# An antibody Fv against a bacterial Hpt domain

The surface covered by our binder was almost entirely helical, with an aromatic patch beside a stretch of charged and polar side chains. It belonged to a bacterial Hpt domain-containing protein. Nothing here was measured: every structure and outcome was computed.

The target sequence: MNSKETIIVGNLKIIIRPDPDLADEAKWYRGQLEEYARSIRDAAHREDFQIVQEIGHRLKGSAVSFGFDEASEIGRFLEQSAKNNDAVSVKKGSDRLSDYLECVELISE

The starting Fv: VH: QVQLVQSGAEVKKPGASVKVSCKASGYTFTSYYMHWVRQAPGQGLEWMGYIYLGKDEIKYNEKFKGKATMTSDTSASTAYMELSSLRSDDTAVYYCARPIWQGIGEGDYWGQGTTVTVSS VL: DIVMTQSPSTLSASVGDRVTITCKASQSVFEFLAWYQQKPGKAPKLLISDADYLQSGVPSRFSGSGSGTEFTLTISSLQPDDFATYFCQQFFPPPATFGQGTKLEIK

Computed backbone of the complex, before any changes:
């Protein structure tokens, strides 16, 4: 059972409690999200919207399975922004993803 | 344009070692995973592991620990795979790849393959 | 390790045919499934990532579907250039594993 909540205690944190049966996979996926964010930042900087679209599609389809619902929403936004060749929105989405990941913390039972 | 160019075919005797090289160009070598995959004659593909200098990370498939050693030369943008104590069942084509698999999805690129033949 | 089982192992078909290749994973790999094409003496070429995402430059007659443990690759109208071996592949989490391959032969 996946659960998630936002808890603000001094420092901003987004708490993700993954399905216990998927705890190790969620931890692995969290590591993958860092790589996705780096690739999107680099691609956004050089305006390579095909790459942003591809990674956005992956985020949209996969992140919710591990409790990263906001990453999935950001992925959808990035995919659409990239399809539209909208450099401003792509940069905004890239920044949202990076900011989200700085606040995310996985907690297992 | 991304290119991965591997060293040439090798013929070795059992007990020897071999070092296959993979020279990368067209991208920042240290910012991507480099994977190694082998394919024995008439067989499927086997993942051997990866090296990633961005996080100083090397991961081996357990099957190949002790057999394979992955290294790199950042100044030459070159990855290496060394296989030790060669046996006839190490005969295969060895590929280096920068695949899309690990969230660094900026295309899927493979070297041309290096045939290693181990025979007496 | 996650075992990937393809069927059929060999498929004979004619130009213009619709063909379907299936891939079954021993446990859920969610959408982390790719399809590769390989011709003799060549490196594998990625066709589809994330179960259904068609790669740039790959003809639209190729499509993928599925999630979890069962996946399909479909070629809607077979062309001469499509006779090759096809592999499914997963990477979730390491080690990556490949199906044993499906050889698509001209009938």
């Amino acid at each position: 059972m996946n659960s998630k909540e936002t808890i603000i205690v001094g420092n901003l944190k987004i708490i993700i409690r993954p399905d216990p049966d998927l705890a190790d996979e969620a931890k692995w996926y969290r590591g993958q999200l860092e790589e996705y964010a780096r690739s999107i930042r680099d691609a956004a900087h050089r305006e390579d919207f095909q790459i942003v679209q591809e990674i956005g599609h992956r985020l949209k389809g996969s992140a919710v399975s591990f409790g990263f619902d906001e990453a999935s929403e950001i992925g959808r936004f990035l995919e659409q922004s990239a399809k539209n060749n909208d450099a401003v929105s792509v940069k905004k989405g890239s920044d949202r993803l990076s900011d989200y990941l700085e606040c995310v913390e996985l907690i297992s039972e | 344009q991304v290119q991965l160019v591997q060293s040439g075919a090798e013929v070795k005797k059992p007990g020897a070692s071999v070092k296959v090289s993979c020279k990368a160009s067209g991208y920042t070598f240290t910012s991507y995973y480099m994977h190694w995959v082998r394919q024995a004659p008439g067989q499927g593909l086997e993942w051997m592991g990866y090296i990633y200098l961005g996080k100083d990370e090397i991961k081996y498939n357990e099957k190949f620990k002790g057999k394979a050693t992955m290294t790199s030369d950042t100044s030459a943008s070159t990855a290496y795979m060394e296989l030790s104590s060669l046996r006839s069942d190490d005969t295969a084509v060895y590929y280096c790849a920068r695949p899309i698999w690990q969230g660094i999805g900026e295309g899927d690129y493979w070297g041309q393959g290096t045939t290693v033949t181990v025979s007496s | 390790d996650i075992v990937m089982t393809q069927s059929p192992s060999t498929l004979s078909a004619s130009v213009g045919d619709r063909v379907t290749i299936t891939c079954k994973a021993s446990q859920s790999v969610f959408e982390f499934l790719a399809w590769y094409q390989q011709k003799p003496g060549k490196a594998p070429k990625l066709l589809i990532s994330d179960a259904d995402y068609l790669q740039s430059g790959v003809p639209s007659r190729f499509s993928g579907s599925g999630s979890g443990t069962e996946f399909t690759l479909t070629i809607s109208s077979l062309q001469p250039d499509d006779f090759a071996t096809y592999f499914c592949q997963q990477f979730f989490p390491p080690p990556a594993t490949f199906g044993q391959g499906t050889k698509l032969e001209i009938k």

H: and L: mark the binder's heavy and light chains, target residues have no prefix, and numbering is sequential along each chain. Each round tested a mutation in the parent sequence, the best design up to that point.

## The aromatic patch

Round 1 put glutamate in place of L:Pro93, which rested against Trp28. This seemed highly unfavorable to predicted binding. No reliable pose emerged, perhaps because a flexible, charged side chain made a poor partner for the indole ring.

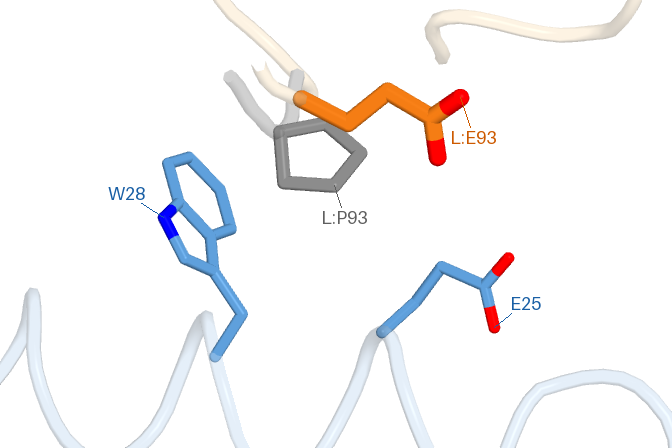
Glutamate (orange) in place of L:Pro93 (gray), overlaid on the parent pose, with target residues Glu25 and Trp28 (blue). The close-ups each come from a single predicted structure, whose polar contacts are dashed; the description keeps to bonds found in a majority of the models.

Round 2 tried tyrosine in place of L:Phe30, which nestled against Leu22, Ser65 and Phe66. Carrying it, the binder was predicted to bind far worse than the parent sequence. Its placement was uncertain; burying a hydroxyl in this greasy spot may have been costly.

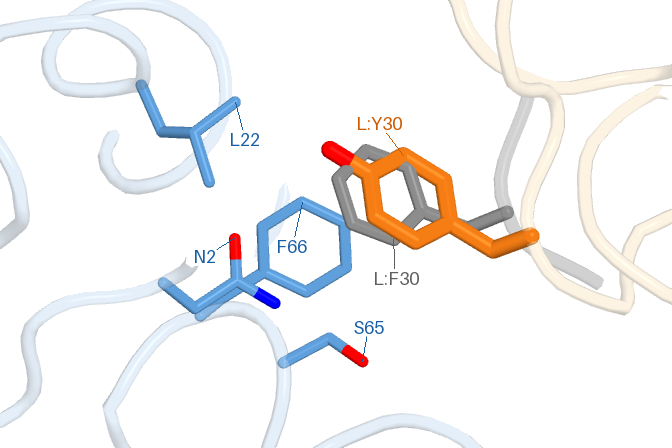
Tyrosine in place of L:Phe30, with Leu22, Ser65 and Phe66.

Round 3 probed the same contacts with leucine in place of L:Phe30. In terms of modelled binding, this was a step backward, though a smaller one. The pose was again unsettled. Together, these rounds suggested a preference for a flat, wholly nonpolar ring.

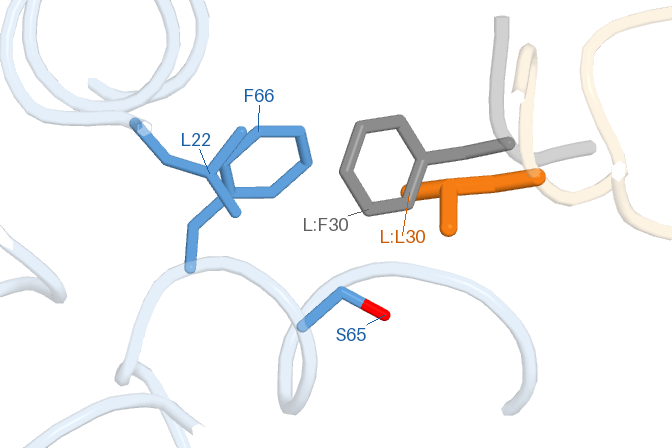
Leucine in place of L:Phe30, with Leu22, Ser65 and Phe66.

## The heavy chain along Gln32 to Ser39

Round 4 put phenylalanine in place of H:Gln102, whose backbone hydrogen-bonded to Gln32. The predicted grip loosened sharply. No dependable pose remained, and the rigid ring may have been hard to accommodate in this part of CDR-H3.

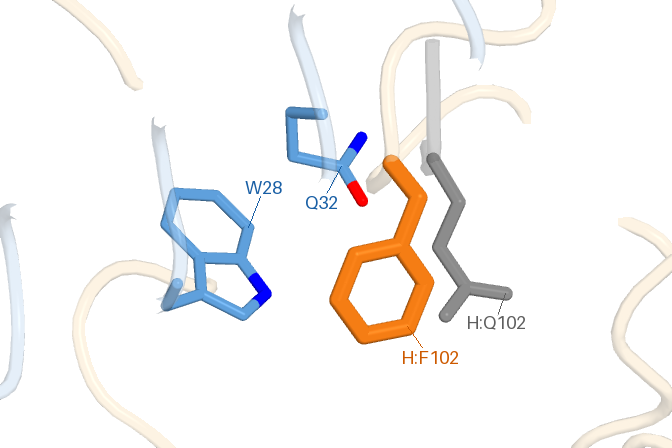
Phenylalanine in place of H:Gln102, with Trp28 and Gln32.

Round 5 tried tyrosine in place of H:Gly103, which grazed Gln32, Tyr36, Ser39 and Arg58. Next to the parent sequence, the variant was computed to bind far worse. It could not be placed reliably; the loop probably needed glycine's small size or backbone freedom.

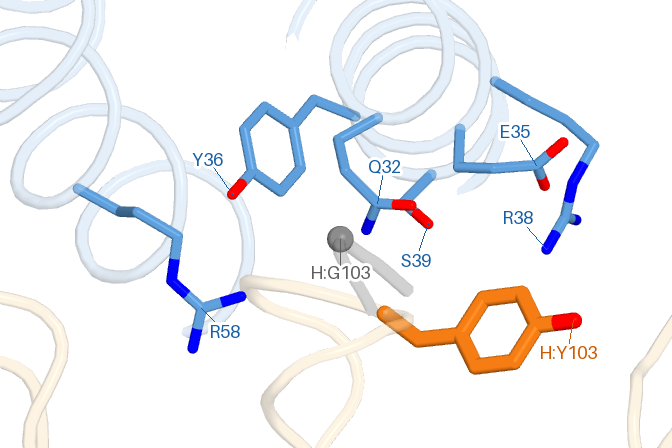
Tyrosine in place of H:Gly103, overlaid on the parent pose, with Gln32, Tyr36, Ser39 and Arg58.

Round 6 put histidine in place of H:Gly54, a CDR-H2 residue without lasting target contact. Were the binder to take this on, the expected result would be improved binding, so it entered the parent sequence. The histidine only brushed Arg38, but H:Gln102 now packed against Gln32 and L:Phe91 against Trp28, suggesting an indirect benefit.

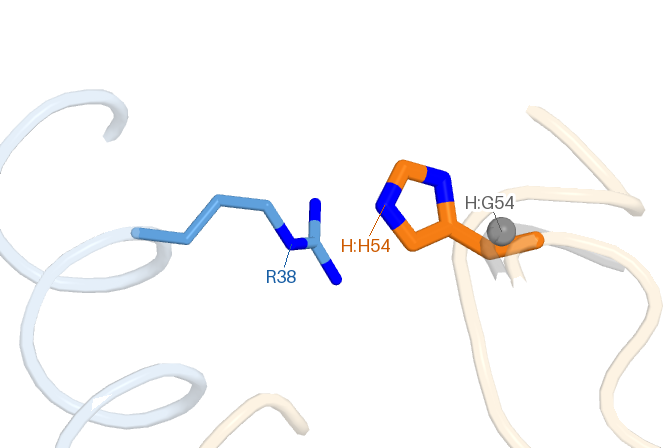
Histidine in place of H:Gly54, with Arg38.

## Around Arg58 and Arg38

Round 7 tried glutamate in place of L:Asp50, which lay against Arg58 and formed a salt bridge with it. The mutation appeared strongly unfavorable to computed binding and left no trustworthy pose. With charge unchanged, the extra length was the likely problem.

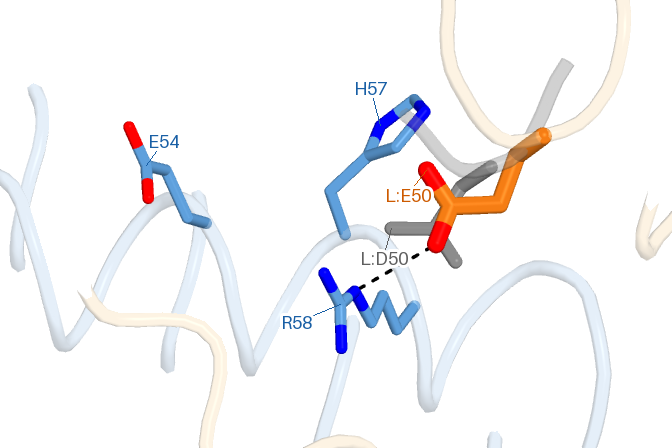
Glutamate in place of L:Asp50, with Glu54, His57 and Arg58.

Round 8 put alanine in place of H:Ser31, whose backbone hydrogen-bonded to Arg38. With alanine, the binder was predicted to bind much like the parent sequence, and serine stayed. The bond survived, presumably because it did not involve the side chain.

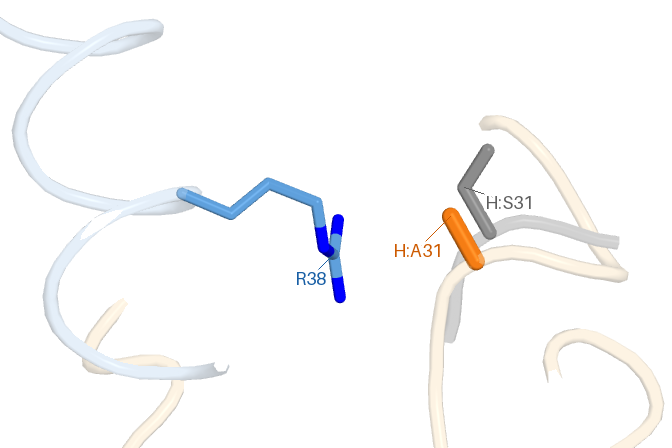
Alanine in place of H:Ser31, with Arg38.

Round 9 tried threonine in place of L:Glu31, which skimmed Gly61 and Ser62. For modelled binding this was an improvement, and it was carried forward. Threonine touched the same residues just as lightly, while the H:Ile100 backbone bond to Arg58 and the H:Gln102 packing against Gln32 disappeared. The contacts did not explain the gain.

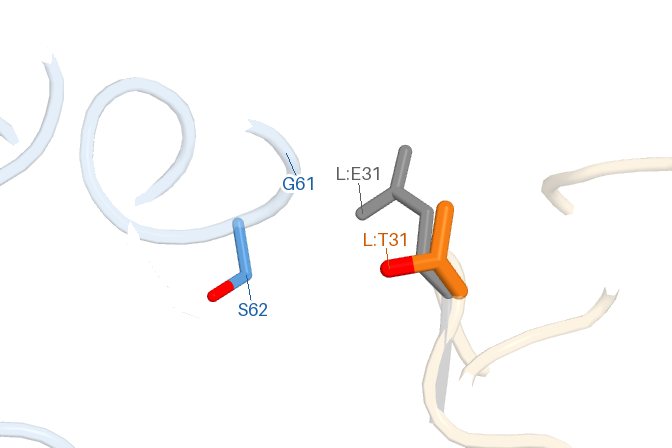
Threonine in place of L:Glu31, with Gly61 and Ser62.

Round 10 put arginine in place of H:Tyr52, which leaned on Glu35 and hydrogen-bonded to it and to Arg38. The computed hold on the target loosened. Arginine formed a salt bridge with Glu35, which also gained packing from H:Tyr33 and a hydrogen bond from H:His54, but H:Lys55 lost its own bridge there. The binder had apparently swapped ion pairs while giving up a useful ring.

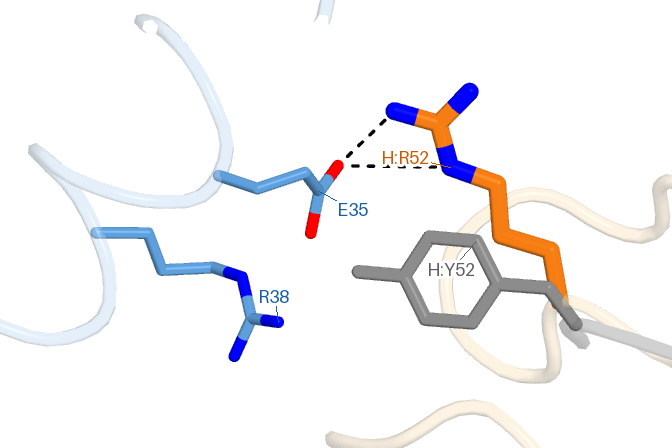
Arginine in place of H:Tyr52, with Glu35 and Arg38.

## CDR-L2 and the middle of CDR-H3

Round 11 tried lysine in place of L:Tyr53, which lay across Glu54 and His57. Compared with the parent sequence, predicted binding was far worse. No clear pose formed; a positive charge near Glu54 apparently could not replace the ring's broad surface.

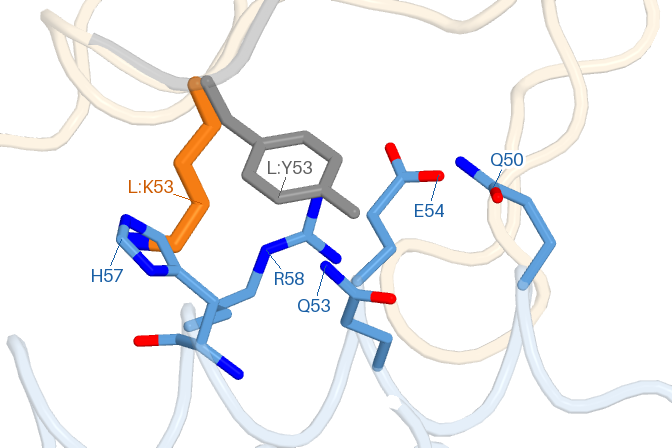
Lysine in place of L:Tyr53, overlaid on the parent pose, with Glu54 and His57.

Round 12 put glutamine in place of H:Ile104, which pressed against Glu35. Adopting it would mean a large loss of predicted binding. The pose became doubtful, perhaps because the loop relied on a branched, nonpolar side chain here.

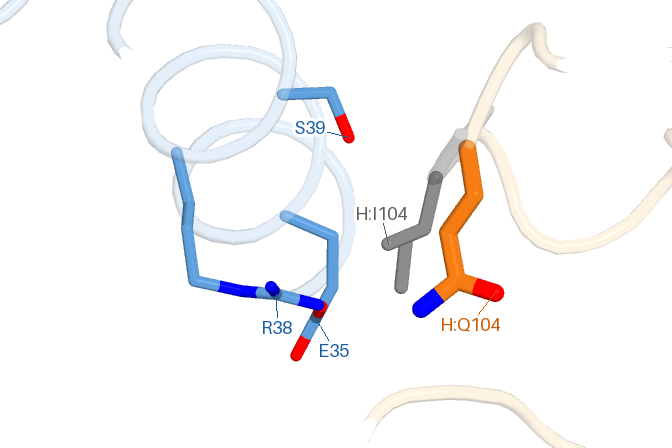
Glutamine in place of H:Ile104, with Glu35, Arg38 and Ser39.

Round 13 tried leucine in place of H:Gln102, by then only grazing Gln32, Glu35 and Tyr36. This seemed inconsequential for modelled binding, so glutamine stayed. Leucine brushed Trp28 and Gln32, and backbone hydrogen bonds appeared from H:Ile100 to Arg58 and from H:Gly103 to Gln32. The amide looked dispensable in this parent sequence, suggesting that phenylalanine's earlier trouble lay in its size or shape.

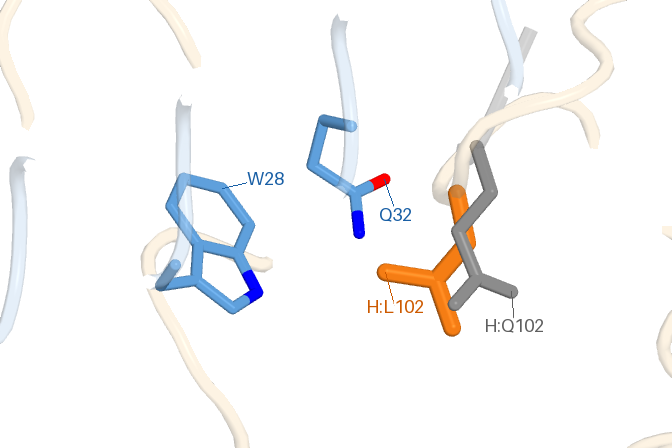
Leucine in place of H:Gln102, with Trp28 and Gln32.

Round 14 put glycine in place of L:Asp52, a hydrogen-bond partner of His57. With glycine, the binder was expected to bind far worse than the parent sequence. Its position was unresolved. Removing the side chain forfeited that bond and may also have slackened CDR-L2.

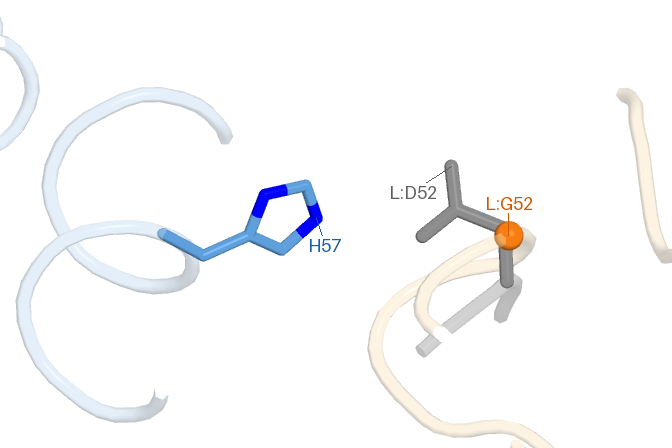
Glycine in place of L:Asp52, with His57.

Round 15 tried threonine in place of L:Tyr53, the ring over Glu54 and His57. The modelled grip loosened greatly, leaving no convincing pose. Threonine offered a hydroxyl but, like lysine, no ring, which pointed to aromatic packing as the requirement.

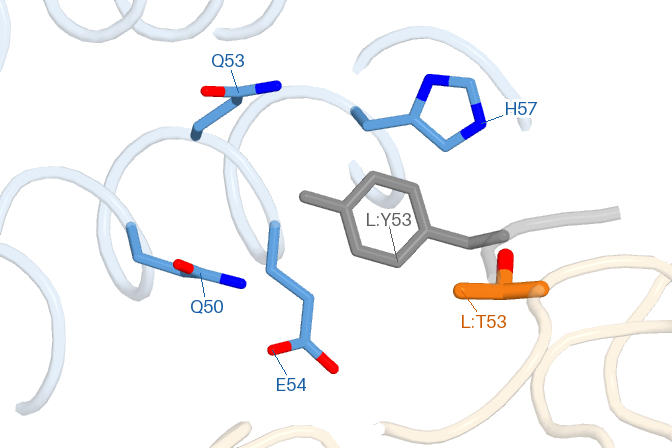
Threonine in place of L:Tyr53, with Gln53, Glu54 and His57.

## Between the helices

Round 16 put tyrosine in place of L:Phe32, which sat against Tyr29, Ser62 and Phe66. Beside the parent sequence, this variant was predicted to bind far worse. It had no secure placement. As at L:Phe30, the hydroxyl probably lacked room or a partner.

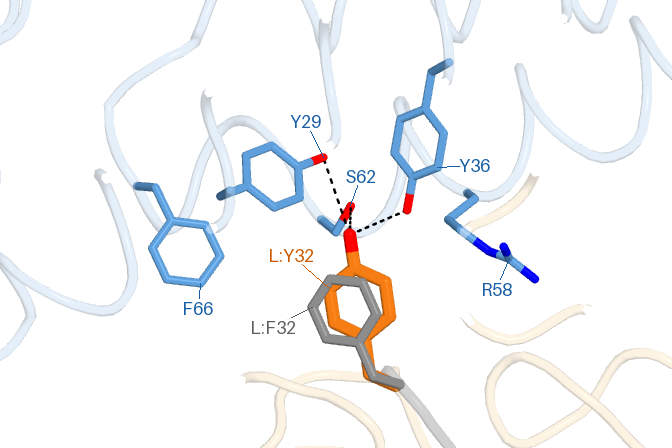
Tyrosine in place of L:Phe32, with Tyr29, Ser62 and Phe66.

Round 17 tried arginine in place of H:Gly105, in faint contact with Ser39 and Ile51. In computed binding, this was a long step backward. No credible pose resulted, and a long, charged side chain may have crowded the loop.

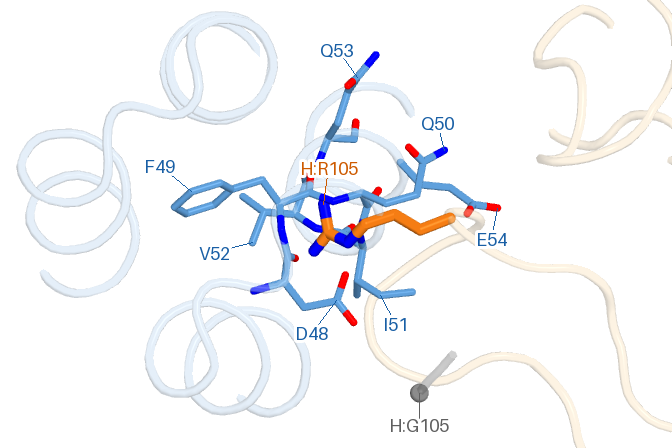
Arginine in place of H:Gly105, overlaid on the parent pose, with Gln50, Ile51 and Glu54.

Round 18 put phenylalanine in place of H:Trp101, which had no consistent contact with the target. The predicted grip tightened greatly, and the mutation was kept. Phenylalanine settled against Tyr36, Glu54, Ile55 and Arg58. Next door, H:Gln102 gained packing against Arg38 and hydrogen bonds with Ser39, while H:Glu106 lost its salt bridge to Arg46 and its packing against Ile51. The smaller ring likely fitted a recess that tryptophan could not enter, letting CDR-H3 reseat itself.

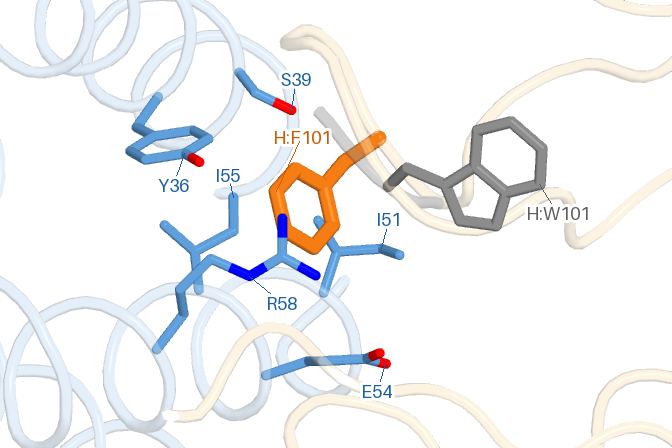
Phenylalanine in place of H:Trp101, with the parent overlaid on the variant's pose beside Tyr36, Glu54, Ile55 and Arg58.

## The whole interface

The best-ranked design combined histidine in place of H:Gly54, threonine in place of L:Glu31 and phenylalanine in place of H:Trp101. Its modelled interface was confident, and its predicted binding was far better than that of the starting Fv.

Its sequence: VH: QVQLVQSGAEVKKPGASVKVSCKASGYTFTSYYMHWVRQAPGQGLEWMGYIYLHKDEIKYNEKFKGKATMTSDTSASTAYMELSSLRSDDTAVYYCARPIFQGIGEGDYWGQGTTVTVSS VL: DIVMTQSPSTLSASVGDRVTITCKASQSVFTFLAWYQQKPGKAPKLLISDADYLQSGVPSRFSGSGSGTEFTLTISSLQPDDFATYFCQQFFPPPATFGQGTKLEIK

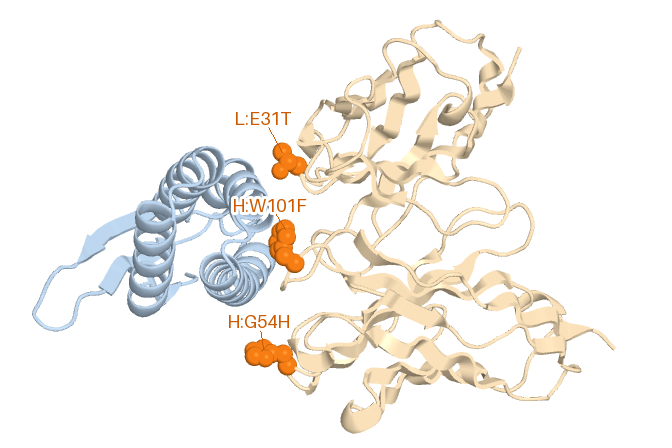
The final complex, with the target pale blue, the binder pale orange and the side chains that differ from the start as orange spheres.

So what did this target want? At the aromatic patch, the predictions favored nonpolar rings: phenylalanine at L:30 and L:32 around Phe66, and proline at L:93. The untested L:Phe92 also packed there. Between the helices they favored phenylalanine over tryptophan at H:101, supported by glycines at H:103 and H:105 and a hydrophobic isoleucine at H:104.

On the polar stretch, they favored tyrosines lying over charged and polar side chains, H:Tyr52 on Glu35 and L:Tyr53 on Glu54 and His57, with aspartates at L:50 for Arg58 and L:52 for His57. Histidine at H:54, which ended up packed against and hydrogen-bonded to Arg38, was preferred, as was threonine at L:31 for less evident reasons. Alanine at H:31 and leucine at H:102 were tolerated when tried.

The predictions argued against adding hydroxyls to the CDR-L1 phenylalanines, putting bulk on the CDR-H3 glycines or a ring at H:102, lengthening L:Asp50, and trading a well-packed ring for a charge, even a complementary one.